The target is a MalT-like TPR region domain-containing protein from leotiomyceta, possibly just one domain of it.

Target sequence: MALGPKHTSTLFIVNNLGNFYANQGKLAEAEAMYSRVLQGYKMAIGPELLYSYIPALNTMFAFGDLFSRTDHKDMAKVIYIRALSGYTTV

Starting nanobody, numbered sequentially along the chain: QVQLVESGGGLAQAGGSLRLSCAASGRTSGINYMAWFRQPPGKEREFVAAGLGGLVITYYADSVKGRFTISRDNAKNTVYLQMNSLKPEDTAVYYCAAAERWRGPSADGWDYWGQGTQVTVSS

Predicted starting complex, target first:
């Protein structure tokens, strides 16, 4: 169900909290925030538009950086490739 | 706590399809990852597929890429594994798993487990 601009604005703020936690080295908290954001965008704008929606792609990029910092290189690669595909389509 | 219940297992012919379900209940708000594992006869439990962010990103073992798809029904709080082009080597007990944090595809990294559902693929 589409939840409108107010809900996407909330998700943008949650993403910024994720970035804040990541900068503090609070990687578990950042992981939870980014996961919530991606799920929220999927629910708000649907799976068809999600993978070309710049704010969601930015969250994917940040999430990929988190996996890279925590030595989960296989997952980091998967999410970076997904984000790259989206950026090159828009 | 989180409870996971698998269903949909059974007997299939090689080349056939099955769809497994994993119903999640309890305090699921802290769960960031859902996965499928399997345990073939006489072997260790091995990774099959996982998803994060409500399955926005999915990750598959090489042996199932292109044949299996992990998906989700948010309305029913249910995760699925669609298994196509089944092979006798896919015979196993399939387990649903969940975690708060990604610790890789090893079974040791997952916090919650279902009881499993048997999949048998005949040649």
């Amino acid at each position: 169900m589409a939840l409108g601009p107010k809900h996407t604005s909330t998700l943008f703020i949650v993403n910024n909290l994720g970035n804040f936690y990541a900068n503090q080295g609070k990687l578990a908290e950042a992981e939870a925030m980014y996961s919530r954001v991606l799920q929220g965008y999927k629910m708000a704008i649907g799976p068809e538009l999600l993978y070309s929606y710049i704010p969601a792609l930015n969250t994917m990029f940040a999430f990929g950086d988190l996996f890279s910092r925590t030595d989960h290189k296989d997952m980091a690669k998967v999410i970076y490739i997904r984000a790259l595909s989206g950026y090159t389509t828009v | 706590q989180v409870q996971l219940v698998e269903s949909g297992g059974g007997l299939a012919q090689a080349g056939g399809s099955l769809r497994l379900s994993c119903a999640a209940s309890g305090r699921t708000s802290g769960i960031n990852y859902m996965a499928w594992f399997r345990q073939p006869p006489g072997k260790e439990r091995e990774f099959v597929a996982a998803g994060l962010g409500g399955l926005v990103i999915t990750y598959y073992a090489d042996s199932v890429k292109g044949r299996f798809t992990i998906s989700r029904d948010n309305a029913k709080n249910t995760v699925y594994l669609q298994m196509n082009s089944l092979k006798p080597e896919d015979t196993a007990v399939y387990y649903c798993a969940a975690a708060e944090r990604w610790r890789g595809p090893s079974a040791d990294g997952w916090d919650y487990w279902g009881q499993g559902t048997q999949v048998t693929v005949s040649s």

Every structure and effect described here is computed rather than measured.

The first design, G53S+G54D, brings a predicted gain in affinity. Both swaps add side chains to CDR2. The binder's Gly53 gives up a backbone hydrogen bond with the target's Gln39, but the serine bonds to the target's Ser35 and rests against it and Leu38. The new aspartate keeps a backbone bond to the target's Lys42 and adds a salt bridge to it. Either swap could be responsible, and both carry forward.

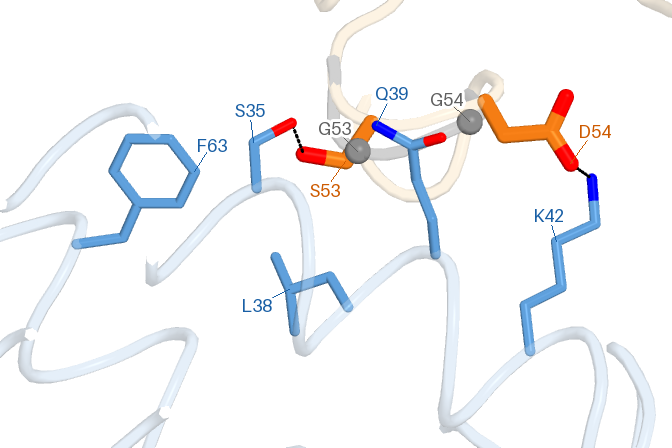
G53S and G54D near the target's Ser35, Leu38, Gln39 and Lys42, with old side chains gray, new ones orange and target residues blue. Dashes in these pictures mark polar contacts in a single prediction; the text goes by what most predictions agree on, which may be fewer bonds.

Adding V56L+R101M is expected to make the nanobody bind much worse. In CDR2, leucine keeps most of valine's contacts but no longer nestles against the target's Tyr51. In CDR3, methionine still lies along the target's Ala28 and Glu31, but cannot replace arginine's salt bridge to Glu31. The missing charge is a plausible cause, though the binder's Ser53 also loses its packing.

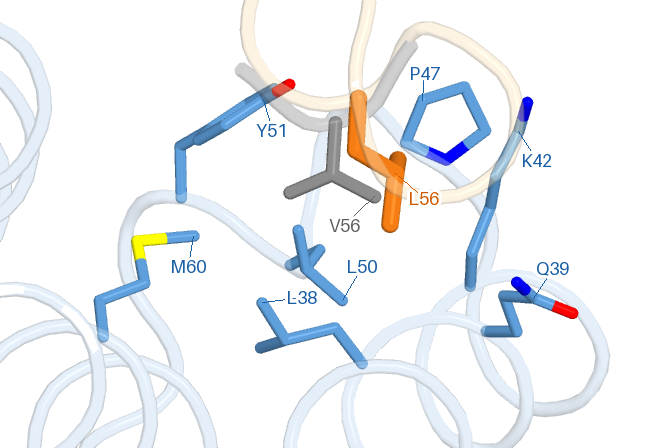
V56L among the target's Leu38, Lys42, Leu50 and Tyr51.

Modelling suggests that N32K+Y33F+A99D+A107G greatly loosens binding compared with the best design so far. The CDR1 swaps remove an asparagine that hydrogen-bonds to the target's Ser35 and Gln39, and a tyrosine that bonds to its Glu31. Neither CDR3 alanine has a lasting contact to lose. The variant has no reliable docked structure, so the cause stays open.

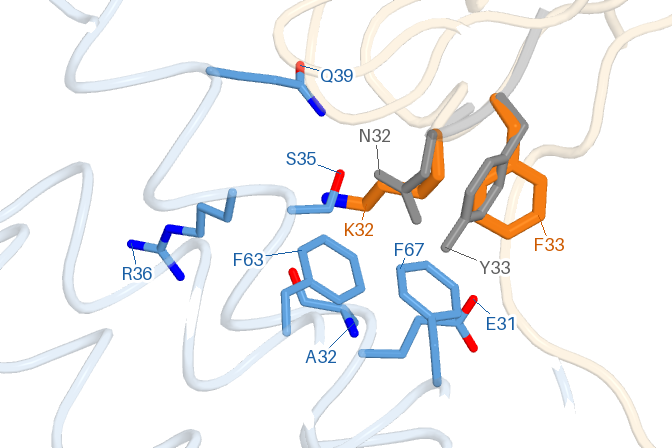
Y33F and N32K laid onto the earlier design's pose, near the target's Glu31, Ser35 and Gln39.

Y33F+R101K+R103G comes with a large predicted loss of affinity. Phenylalanine still leans on the target's Glu31, but has no hydroxyl to bond with it. Lysine keeps the positive charge, yet only grazes Glu31 and forms no salt bridge, so arginine's reach and shape may matter too. Glycine removes a faint contact with the target's His72. The likeliest reading is that losing both polar links to Glu31 is costly.

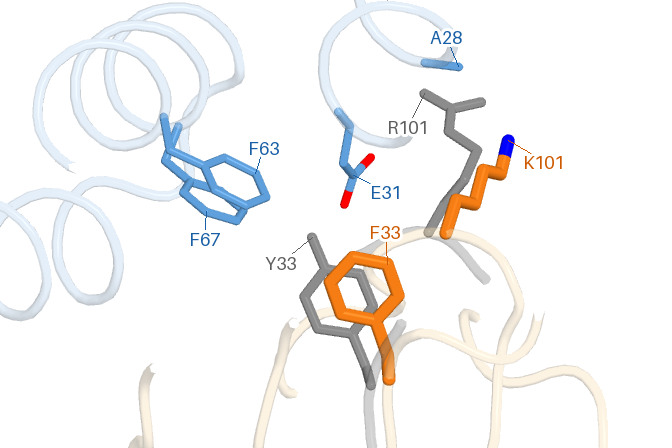
Y33F and R101K beside the target's Ala28 and Glu31.

With S53E+V56S, the nanobody is predicted to bind far more weakly. Its Ser53 fits against the target's Ser35 and Leu38, where a long, charged glutamate may lack room. Its Val56 sits among the target's Leu38, Lys42, Leu50 and Tyr51, a largely greasy patch that serine would cover poorly. Both ideas are tentative, because the variant's placement is uncertain.

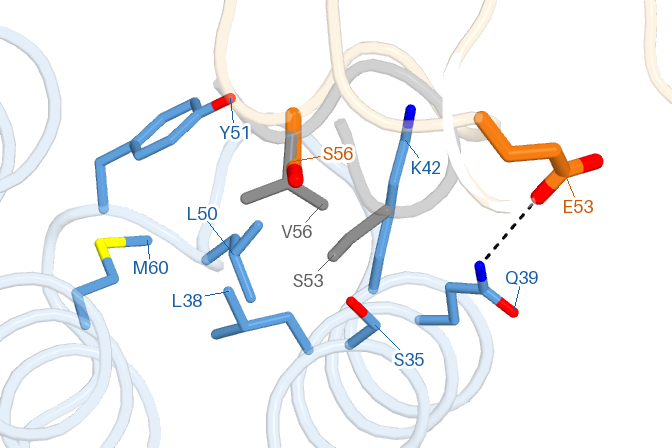
V56S and S53E near the target's Ser35, Leu38, Leu50 and Tyr51.

The modelled complex points to tighter binding for G30S+N32Y+A99G+E100R. Only position 32 of these touches the target consistently. There, asparagine's hydrogen bonds give way to a tyrosine lying across the target's Ser35, Arg36 and Gln39. The binder's Ser53 now bonds to the backbone of the target's Ser35 and meets Gln39. A broad ring covering the helix is an appealing explanation, but the other swaps could help through loop shape or charge. All four join the best design so far.

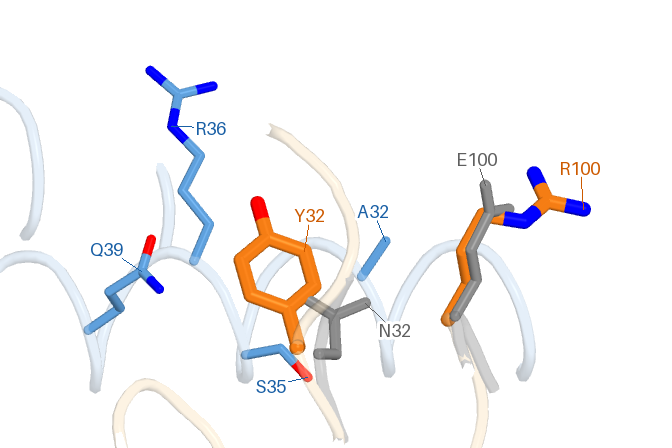
N32Y and E100R, shown with the target's Ser35, Arg36 and Gln39.

For Y32Q+D54E+Y59K, the prediction is a steep drop in affinity. Glutamine restores hydrogen bonds to the target's Ser35 and Gln39 but leaves Arg36 uncovered. Glutamate, one carbon longer than aspartate, loses the salt bridge to the target's Lys42. Lysine at CDR2 position 59 stays against the target's Asp74 and Val78, but forms no salt bridge and lets go of Met75. The new bonds apparently cannot make up for these losses.

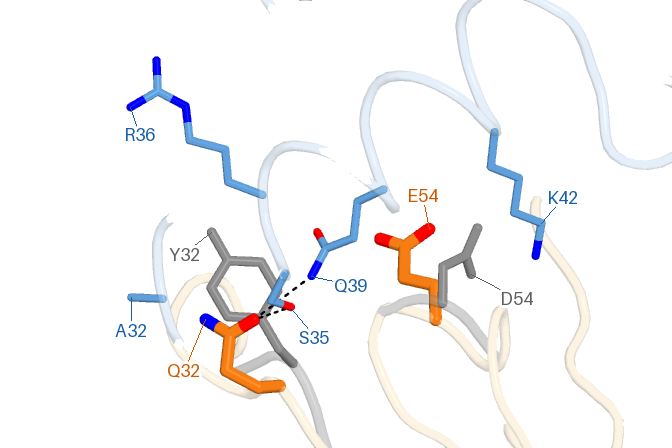
Y32Q and D54E near the target's Ser35, Arg36, Gln39 and Lys42.

D54V+I57L+Y59I+R101Q should, by the prediction, leave a much weaker binder. Valine and glutamine remove the charges that pair with the target's Lys42 and Glu31. The other swaps reshape the CDR2 side chains facing its Ile79 and Arg82, and its Asp74, Met75 and Val78. No dependable pose emerges, so the lost salt bridges are only suspects.

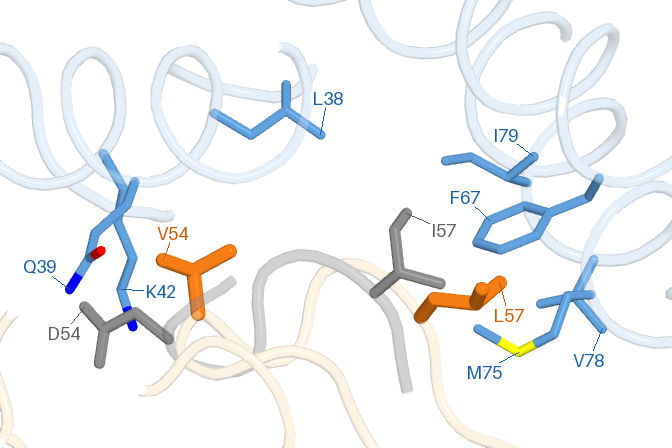
I57L and D54V with the target's Leu38, Lys42, Val78 and Ile79.

Y32D+Y33F+L52V+R101Y is computed to loosen binding sharply. Aspartate bonds to the target's Gln39 but loses touch with Arg36, despite their opposite charges. In CDR2, valine keeps contact with the target's Phe63 and trades Phe67 for Met75. The new Phe33 and Tyr101 both rest on the target's Glu31 without the old hydrogen bond or salt bridge, suggesting again that covering this acid is not enough.

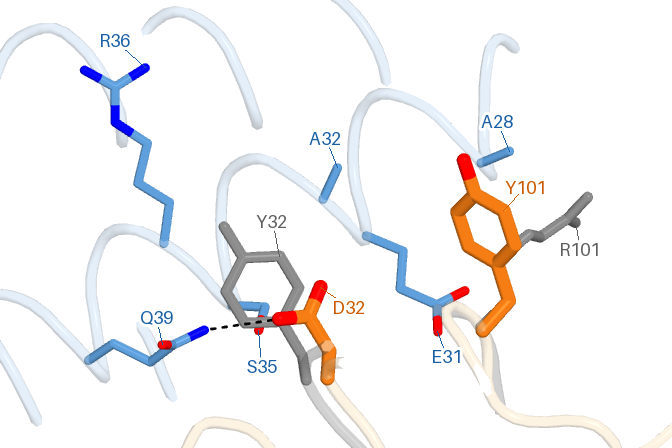
Y32D and R101Y near the target's Ala28, Glu31, Ser35 and Gln39.

The forecast for Y33D+L52M+S53G+P105E is a large loss of affinity. Aspartate finds a hydrogen bond to the target's Ser35, but puts a negative charge close to Glu31, which probably repels it. Methionine meets the target's Phe63 but misses Phe67, and glycine only brushes the helix that serine held. Binder position 105 stays clear of the target before and after.

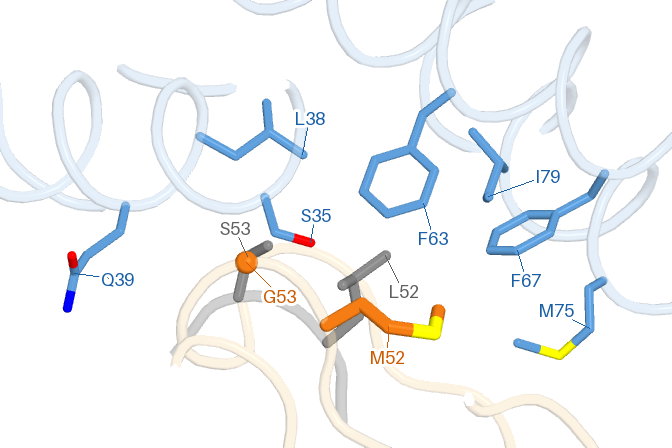
L52M and S53G near the target's Ser35, Leu38, Phe63 and Phe67.

Y32E+L52T+W102E is predicted to make the nanobody bind far worse. The binder's Trp102, in CDR3, lies against the target's Phe67, His72 and Met75 while its backbone bonds to Glu31 and His72. Glutamate seems ill suited to that mostly nonpolar spot with an acid nearby. The other swaps remove the ring over the target's Arg36 and the leucine against its Phe63 and Phe67. The variant cannot be placed with confidence, so this remains inference.

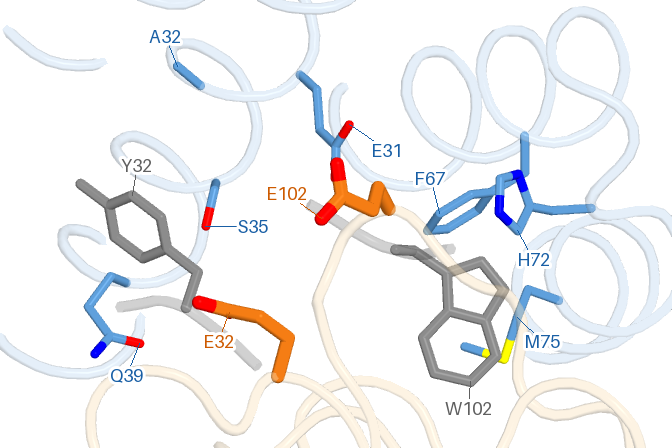
W102E and Y32E near the target's Glu31, Ser35, Phe67 and His72.

Modelling indicates much looser binding for Y33R+L52Y+D54E+R101V. Arginine at binder position 33 could in principle pair with the target's Glu31, but valine removes the arginine that already does. Tyrosine adds bulk against the target's Phe63 and Phe67, and glutamate lengthens the partner of its Lys42. Without a trustworthy structure, these effects cannot be separated.

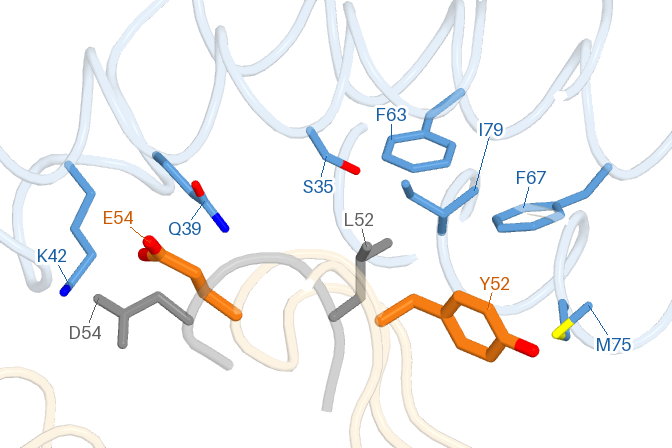
L52Y and D54E with the target's Lys42, Phe63 and Phe67.

M34V+T58I+R103L yields a predicted gain in affinity. Position 34, in CDR1, has no regular contact with the target in either form. Position 58, in CDR2, just skims the target's Val78, and position 103 does the same with His72, both before and after. The contacts do not explain the gain, though the swaps might subtly steady the loops. All three are kept in the best design so far.

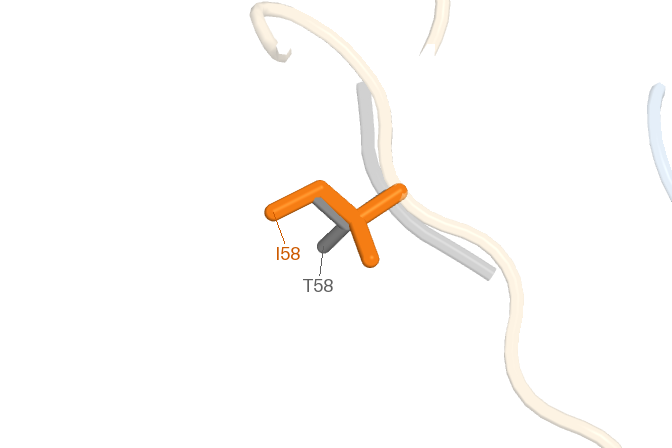
T58I, with no target residue close enough to be drawn.

Y32G+L52T+G104F is expected to weaken binding greatly. Glycine strips away the ring lying on the target's Ser35, Arg36 and Gln39, and threonine offers Phe63 and Phe67 a smaller, more polar partner. Phenylalanine adds bulk to CDR3 where glycine only just reaches the target's His72. Lost packing or a distorted loop could be responsible, but the pose is too uncertain to tell.

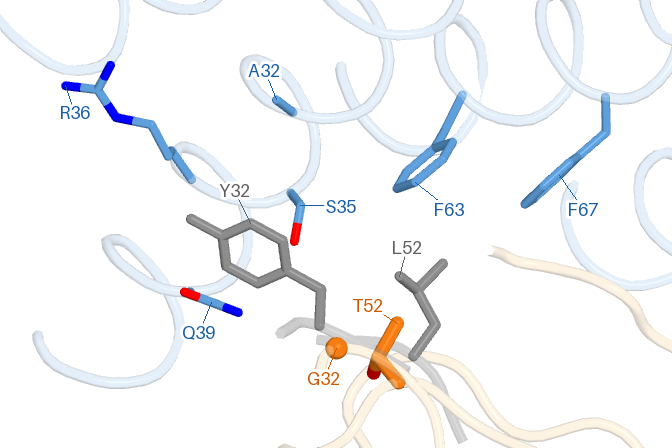
Y32G and L52T near the target's Ser35, Arg36, Phe63 and Phe67.

The computed complex suggests that Y33L+L52W+D54E+Y59F binds far less tightly than the best design so far. The two tyrosines being replaced hydrogen-bond to the target's Glu31 and Asp74, which neither new side chain can do. Tryptophan may crowd the target's Phe63 and Phe67, and the acid facing its Lys42 is lengthened again. No convincing binding arrangement appears to test these ideas against.

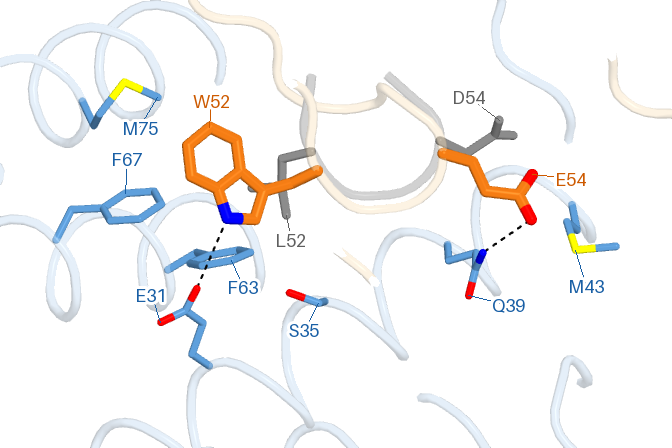
L52W and D54E near the target's Lys42, Phe63, Phe67 and Met75.

Y32Q+I57L carries a large predicted affinity loss. Glutamine bonds to the target's Ser35 but gives up tyrosine's broad coverage. Leucine keeps the target's Ile79, leaves Arg82 and reaches Leu38, Met60 and Phe63, while the binder's Tyr59 loses its bond to the target's Asp74. The extra greasy contacts look attractive, but they do not rescue the design.

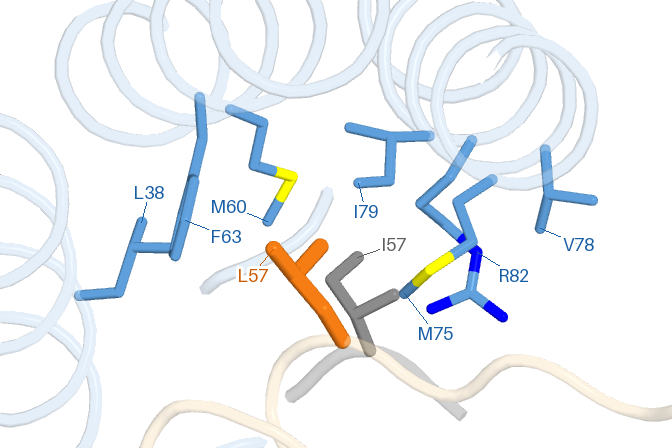
I57L among the target's Leu38, Met60, Phe63, Ile79 and Arg82.

With Y33V+V56Y, predicted binding is much worse. Valine at binder position 33 falls away from the target, abandoning Glu31. Tyrosine at 56 keeps the target's Leu38 and Leu50 and reaches Met60, but loses Lys42 and Tyr51, including the backbone bond to the latter. The ring may be too large for the loop to sit as before, though either swap could account for the drop.

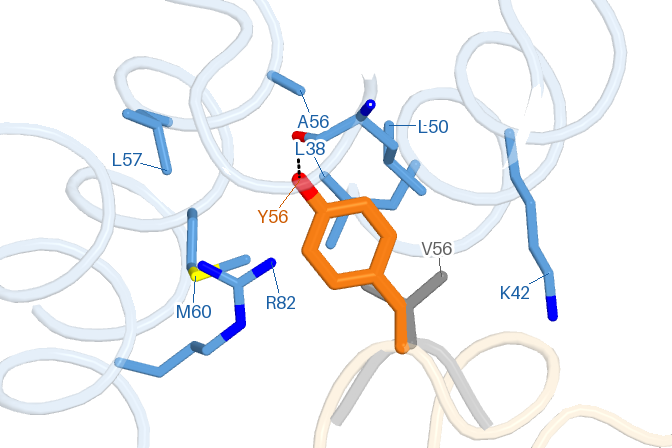
V56Y among the target's Leu38, Lys42, Leu50 and Met60.

The best design overall combines G53S+G54D, G30S+N32Y+A99G+E100R and M34V+T58I+R103L. It is predicted to bind far better than the starting nanobody, with a confidently modelled interface.

Final sequence: QVQLVESGGGLAQAGGSLRLSCAASGRTSSIYYVAWFRQPPGKEREFVAAGLSDLVIIYYADSVKGRFTISRDNAKNTVYLQMNSLKPEDTAVYYCAAGRRWLGPSADGWDYWGQGTQVTVSS

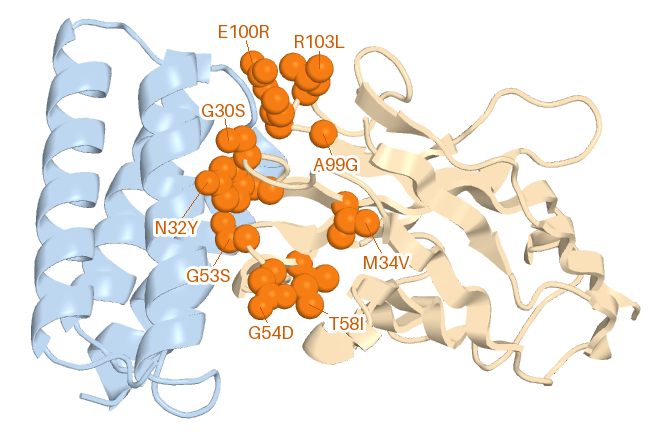
The whole final complex, with the target pale blue, the binder pale orange and side chains that differ from the start as orange spheres.

Every design changes several residues at once, so what this target wants is inferred from patterns. The predictions favor a nonpolar center, with the binder's Leu52 against the target's Phe63 and Phe67, and its Trp102 against Phe67, His72 and Met75. They also favor the branched side chains of the binder's Val56, by the target's Leu50 and Tyr51, and Ile57, by Ile79 and Arg82.

Around that center, they favor well-fitted polar partners. The target's Glu31 takes a hydrogen bond from the binder's Tyr33 and a salt bridge from its Arg101. The target's Lys42 pairs with the binder's short Asp54, and its Asp74 with the binder's Tyr59. The target helix carrying Ser35, Arg36 and Gln39 suits a broad tyrosine at binder position 32 and a small serine at 53.

The predictions argue against removing the bonds to the target's Glu31, placing an acid beside it, or making the binder's Leu52 or Val56 bulkier or more polar. Even conservative swaps deserve caution, since Y33F, D54E, I57L and R101K appear only in designs predicted to bind far worse.